# Side-chain changes in a minibinder for a DUF559 protein

Our target is a DUF559 domain-containing protein from Staphylococcus simulans.

Target sequence: MRLLEEEDVLKKSKEDVKKLIEDIEKLMFNDLIYTNVFYGTTILDKCQSPIEQLYILYLNYYVNSGTDFKINILPQFVINTRGGKYKVDFHVRVSQSFVITNDSGTKYFERSTSLCIECDGHDFHEKTKQQVQKDKQRERDIISNGYTIIRFTGSEIFNSPIKCARETTRILEEMIERKGFKKIDVD

Starting binder: MSKFQLLLMIVLQESPEGEEYFEQLKEKVARVRYYKRAGDPKRAFRASRALTDLVEDILEDWKRENQ

A model of the two together, with the target as the first chain:
């Protein structure tokens, strides 16, 4: 009697656990697909690696599923600088806005921030001194043009694209909180 | 054959906190479903993020405690 009851409870719990995990996987997959329907062909086709595709799918999902941001993602973003014309894997701009309506009319307020993102590939071979210098100069040129840049390795993205998306979102939230809202005059 | 599916199964069965995690995950799934049925996509997405965060937190804690 007692052993049968424990086995019955354990068997029932194991089936309940399996069902729950299946439900979680379906919900997360469906939400990933749904949030990316509008970006699928234009963004994914412009990515140059599966790691970039994996990262941006999860970033778009994570930002749209939990923030009040209006987000704009531009793959293969070109930055023109005095030192050169550079492409970064992604440029992400987020904005927040609100409206005050009273008897005097409607006023619009907005704040925004942006972030450049690089997804480093698995091909980290030894670089020459000249290549290292060029990489550092590129980074300085990008920063001097007013861009903030972050990097994730292919290994980080492959191991947990959700963790990378969470960190990116947290960084964007911290950056936009430092911005003041500005009144937007439509006239 | 999802890797996170196997890990999550192991954690829910072997962790001393497995029963607590199970109930928490059930609650998050129920919230996602509730808002999807209610036709509230903003809250459904927010609930989906909370579910995703919980899954990642559970797996991260287990990895830290079990190397």
């Amino acid at each position: 009697m007692r052993l049968l009851e424990e086995e019955d409870v354990l068997k029932k719990s194991k089936e309940d656990v399996k069902k729950l995990i299946e439900d979680i996987e379906k919900l997360m997959f469906n939400d990933l697909i749904y949030t990316n329907v509008f970006y699928g062909t234009t963004i994914l086709d412009k990515c140059q690696s599966p790691i970039e595709q994996l990262y941006i799918l999860y970033l778009n999902y994570y930002v749209n599923s939990g923030t009040d941001f209006k987000i704009n993602i531009l793959p293969q973003f070109v930055i023109n600088t005095r030192g050169g014309k550079y492409k970064v894997d992604f440029h992400v701009r987020v904005s927040q806005s609100f409206v005050i309506t009273n008897d005097s009319g409607t006023k619009y307020f907005e704040r925004s921030t942006s972030l450049c993102i690089e997804c480093d590939g698995h091909d980290f071979h030894e670089k020459t001194k000249q290549q290292v210098q060029k990489d550092k100069q590129r980074e300085r040129d990008i920063i001097s043009n007013g861009y903030t840049i972050i990097r994730f390795t292919g290994s980080e993205i492959f191991n947990s694209p959700i963790k990378c998306a969470r960190e990116t979102t947290r960084i964007l939230e911290e950056m936009i909180e430092r911005k003041g809202f500005k009144k937007i005059d439509v006239d | 054959m999802s890797k996170f599916q196997l890990l999550l199964m192991i954690v829910l069965q072997e962790s001393p906190e497995g029963e607590e995690y199970f109930e928490q995950l059930k609650e998050k799934v129920a919230r996602v479903r509730y808002y999807k049925r209610a036709g509230d996509p903003k809250r459904a997405f927010r609930a989906s993020r909370a579910l995703t965060d919980l899954v990642e937190d559970i797996l991260e804690d287990w990895k830290r405690e079990n190397q």

Every structure and binding outcome here is a computer prediction, and none has been measured.

## L12V and L25K

We begin with two binder leucines. L12 rests against the target's V17 and I21, and L25 against its I24. Replacing them with valine and lysine is predicted to be very harmful.

The variant finds no reliable placement on the target. Shortening one hydrophobic side chain and charging another probably spoils a greasy patch, though we cannot apportion the blame.

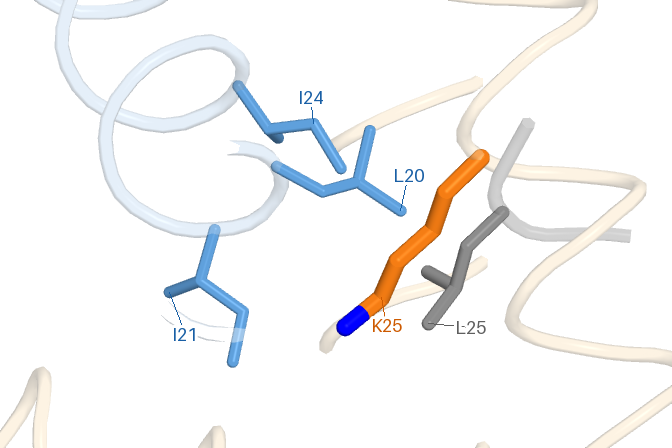
L25K beside target L20, I21 and I24, with the old side chain in gray, the new one in orange and target residues in blue. The close-ups each come from a single predicted structure, whose polar contacts are dashed; the text counts only contacts that most of the models share.

## M9E and R46M

The binder's M9 lies against target V17, K18 and I21, while R46 makes a backbone-to-backbone hydrogen bond with target S65. With both substituted, we get a poorer predicted binder.

Its position on the target is uncertain. Glutamate may suit that partly hydrophobic spot less well, or arginine may matter beyond its backbone bond; this round cannot tell us which.

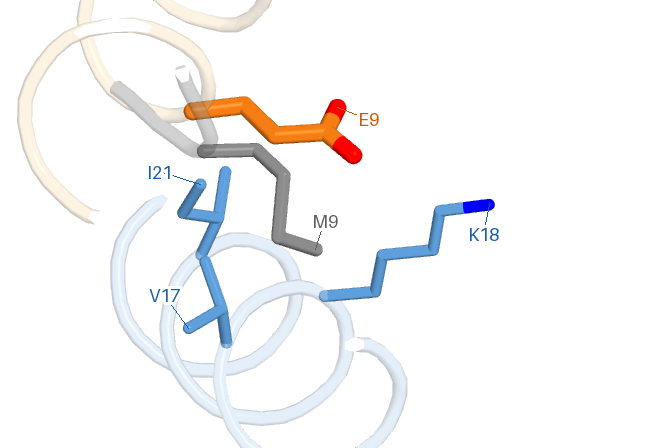
M9E with target V17, K18 and I21.

## F45E and L51E

Next, two hydrophobic residues in the binder's third helix become glutamate. F45 touches target Y34, T35 and S65, and L51 touches I24. The pair is predicted to diminish binding sharply.

No convincing complex forms. Burying a carboxylate is costly, and either substitution could be paying that price.

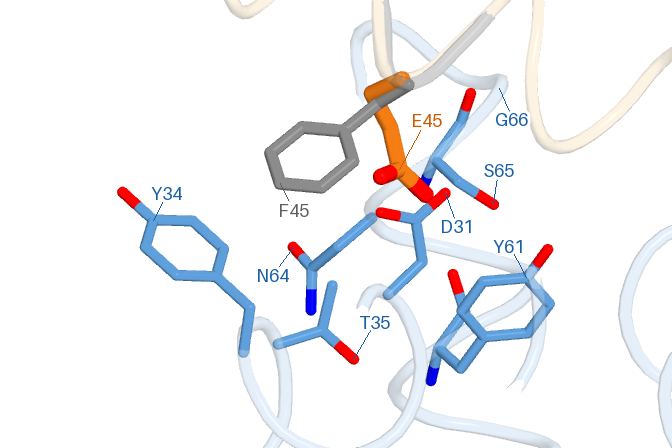
F45E overlaid on the earlier pose, near target D31, Y34, T35 and S65.

## R49M and E56A

The binder's R49 lies along target Y62, S65 and G66, hydrogen bonding to Y62 and the G66 backbone. E56 hydrogen bonds to target S160 and leans on R166. This double substitution is a far poorer predicted binder.

We have no trustworthy pose to inspect. Neither new side chain can keep those hydrogen bonds, and either loss might matter.

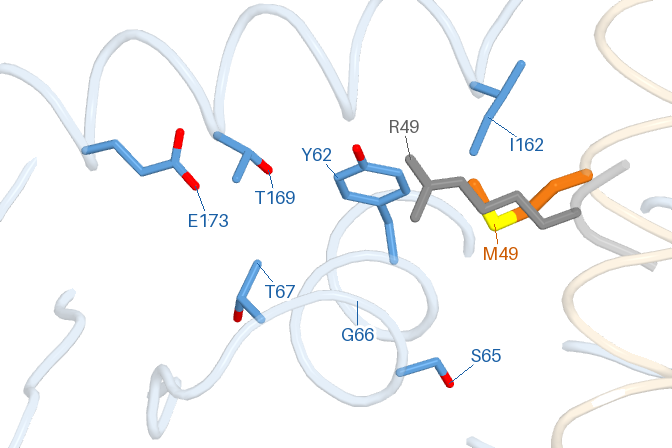
R49M among target Y62, S65, G66 and E173.

## R49F

Now the binder's R49 changes alone, trading the arginine that bonds to target Y62 and G66 for an aromatic ring. The substitution is predicted to be strongly harmful.

The binder no longer docks with any certainty. Bulk is apparently not enough here, and the site probably needs arginine's long reach and polar tip.

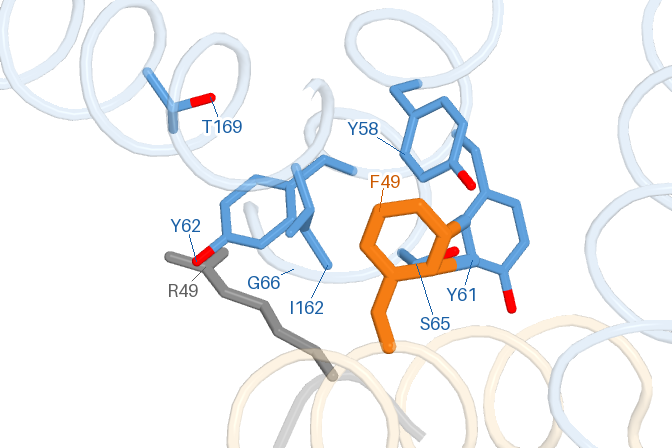
R49F beside target Y61, Y62, S65 and G66.

## V55I

The binder's V55 only grazes target I24, and isoleucine adds a single carbon. This is predicted to diminish binding greatly.

No dependable pose emerges, and such a faint contact does not explain why. Crowding is possible, but that is a guess.

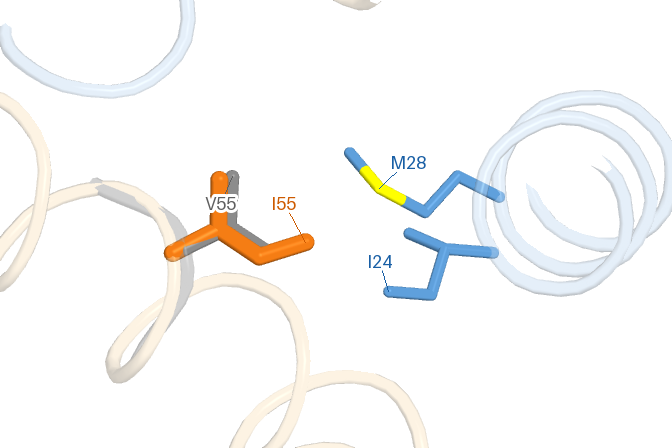
V55I overlaid on the earlier pose, with target I24 and M28.

## E56M

Here methionine replaces the binder's E56, which hydrogen bonds to target S160 and touches R166. The result is a better predicted binder, and it becomes the running best.

M56 gives up the hydrogen bond but lies against target I162 as well as R166. A long nonpolar chain plausibly suits the isoleucine and the arginine's carbon stem. Nearby, binder E60 switches its salt bridge from target K163 to R166, and binder R49 loses its bond to G66.

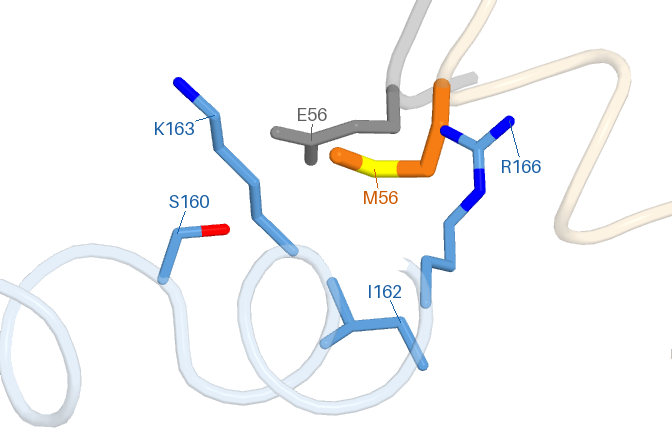
E56M with target S160, I162, K163 and R166.

## R49K and M56S

In the running best, R49 hydrogen bonds to target Y62 and forms a salt bridge with E173, while M56 covers target I162 and R166. Putting in lysine and serine is predicted to be very harmful.

The binding arrangement becomes unclear. Lysine keeps the charge but lacks arginine's broad hydrogen-bonding head, and serine is probably too short to cover I162. Either could be responsible.

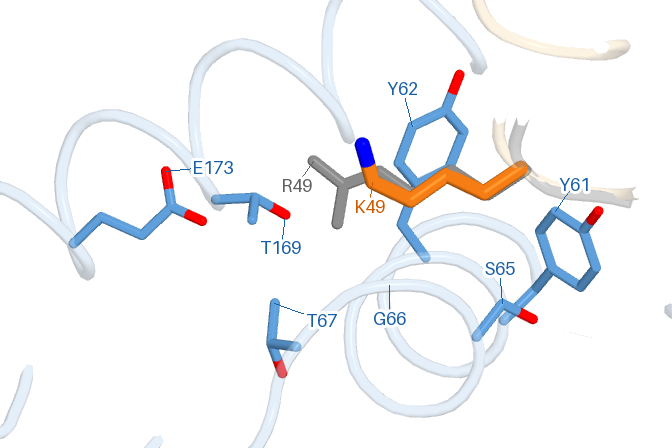
R49K near target Y62, S65, G66 and E173.

## F4V

Near the binder's N-terminus, F4 rests on target E25. Shrinking it to valine gives a poorer predicted binder.

V4 makes no consistent contact with the target, and binder S2 loses its hydrogen bond to E25. The larger side chain may help seat this end of the helix.

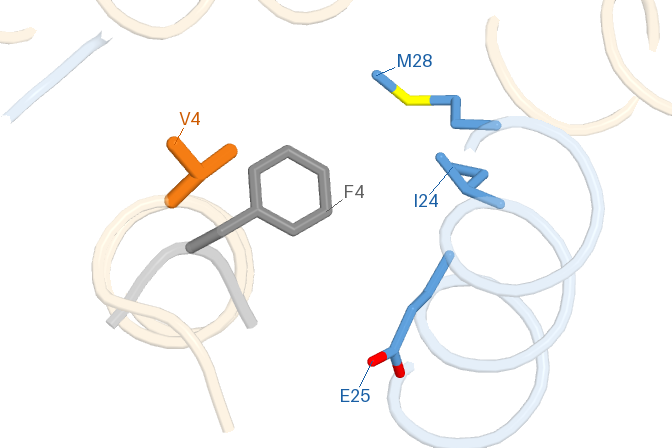
F4V with target I24, E25 and M28.

## K36H and F45L

The binder's K36 forms a salt bridge with target D31, and F45 touches target Y34, T35, Y39 and S65. Together, histidine and leucine are predicted to boost binding substantially, and we carry both forward with M56.

H36 now hydrogen bonds to D31. L45 keeps Y34, T35 and S65, trading Y39 for D31, and binder V55 settles against target I24. The more compact side chains may let the helices sit closer, but neither substitution is tested alone.

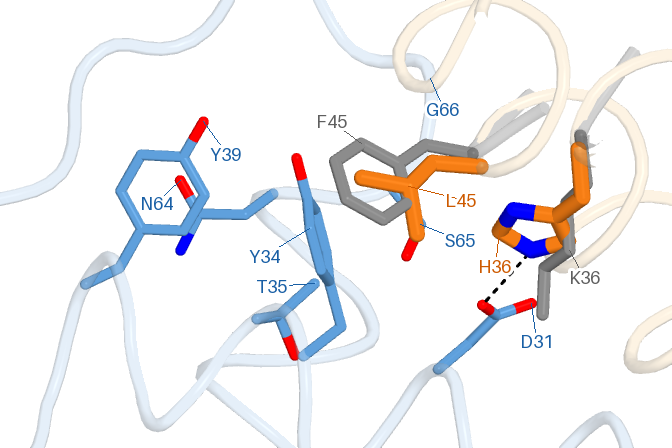
F45L and K36H around target D31, Y34, T35 and S65.

## Q13M and R46K

These two binder residues sit at the margins, with Q13 brushing target K14 and V17, and R46 brushing G66. The substitutions are predicted to be harmless but bring no clear gain, so the running best stands.

M13 lies more fully against K14 and V17, and the K46 backbone hydrogen bonds to target S65. These peripheral contacts seem to add little.

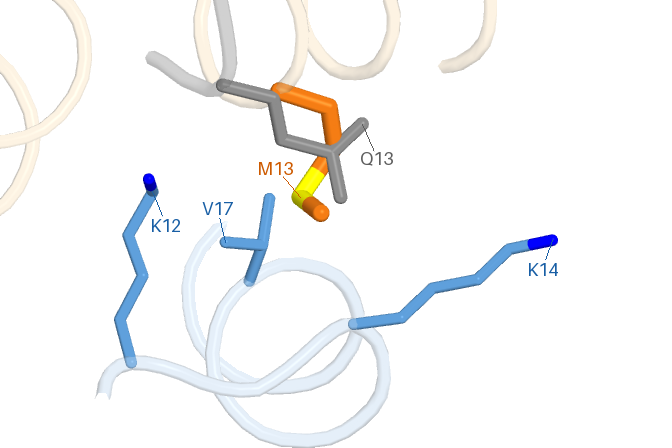
Q13M with target K12, K14 and V17.

## E60L

The binder's E60 forms a salt bridge with target R166. Leucine in its place makes a much poorer predicted binder.

The complex cannot be placed reliably. Leucine offers no charge to the target's basic K163 and R166, which likely accounts for the loss.

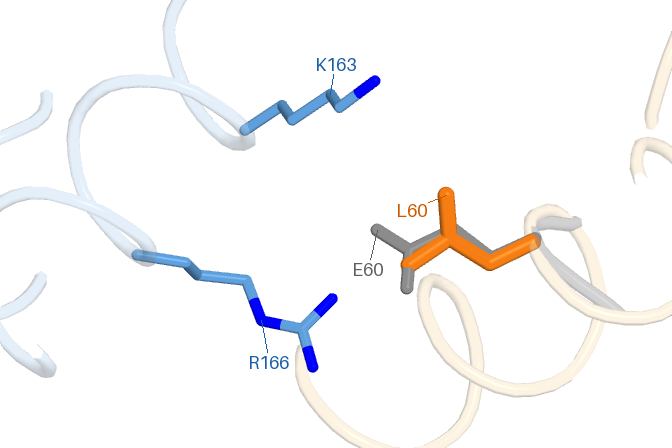
E60L overlaid on the earlier pose, beside target K163 and R166.

## Q13M

This round changes only the binder's Q13, with its light touch on target K14 and V17. Predicted binding is essentially unchanged, and we keep the glutamine.

Methionine again makes fuller contact with both residues, reminding us that added contact need not mean a better design.

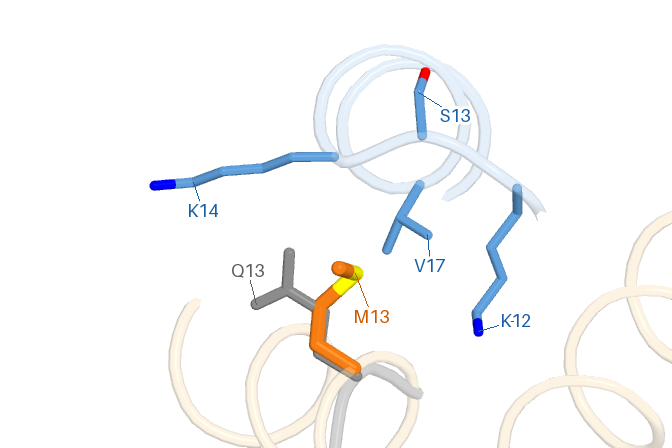
Q13M near target K12, S13, K14 and V17.

## Q5A

The binder's Q5 touches target I21 and E25 and hydrogen bonds to E25. Trimming it to alanine is predicted to be harmless, and the running best stays as it is.

A5 still touches E25. Meanwhile, binder S2 gains a backbone hydrogen bond to E25 and binder F4 meets target M28, which may offset what is lost.

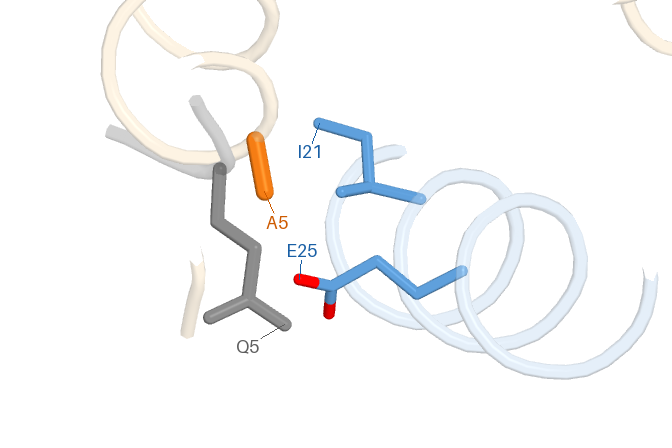
Q5A with target I21 and E25.

## Q5A and M9E

We now pair two first-helix substitutions, at Q5, which contacts target I21 and E25, and M9, which contacts target V17, K18 and I21. The combination is an equally good predicted binder, more or less, and is not adopted.

A5, S2 and F4 behave as in the previous round. E9 loses V17 but keeps K18 and I21, perhaps tolerated because the lysine is positive. That raises suspicion of R46M in the earlier pairing, although the surrounding design has changed since then.

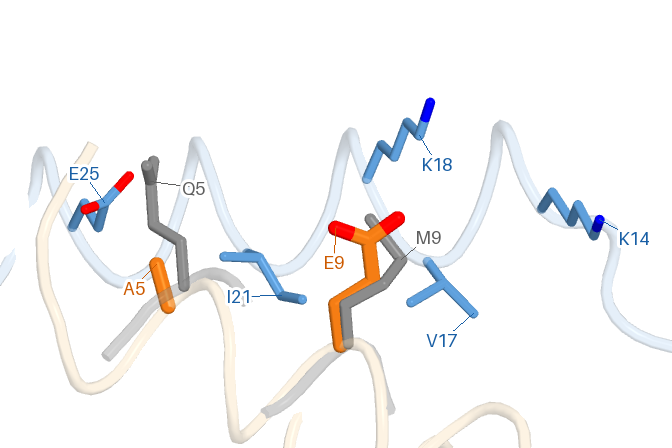
M9E and Q5A with target V17, K18, I21 and E25.

## The design with K36H, F45L and E56M

The best design overall carries these three substitutions. It is a far better predicted binder than the start, with a confidently modelled interface.

Final binder: MSKFQLLLMIVLQESPEGEEYFEQLKEKVARVRYYHRAGDPKRALRASRALTDLVMDILEDWKRENQ

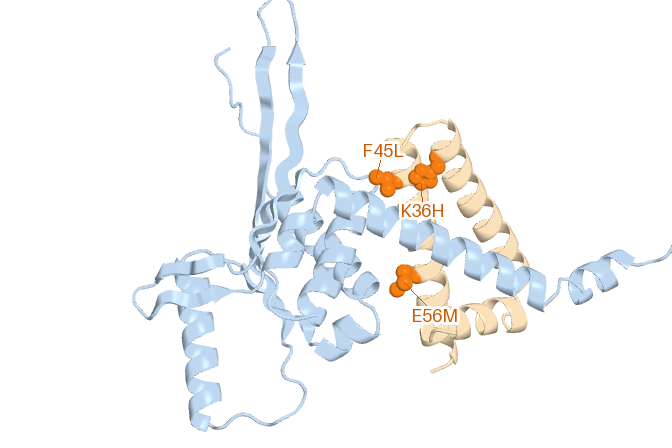
The final complex, with the target in pale blue, the binder in pale orange and the substituted side chains as orange spheres.

## What this target wants

The predictions favor hydrophobic cover for target V17, L20, I21, I24 and L27, supplied by binder L8, L12, F22, L25, V29, L51 and V55. They also favor methionine at binder position 56, against target I162, and leucine at 45 together with histidine at 36, around target D31 and Y34.

Among polar contacts, the clearest predicted preferences are binder R49, reaching target Y62 and E173, and binder E60, which joins D53 and D57 around target R166. Binder S48 and T52 add hydrogen bonds to target Y61, though neither is tested.

Binder positions 5, 9 and 13 appear more forgiving. The predictions argue against shrinking F4, enlarging V55, or making R49 or E60 nonpolar, and, on the evidence of paired substitutions, against putting charges at 25, 45 or 51.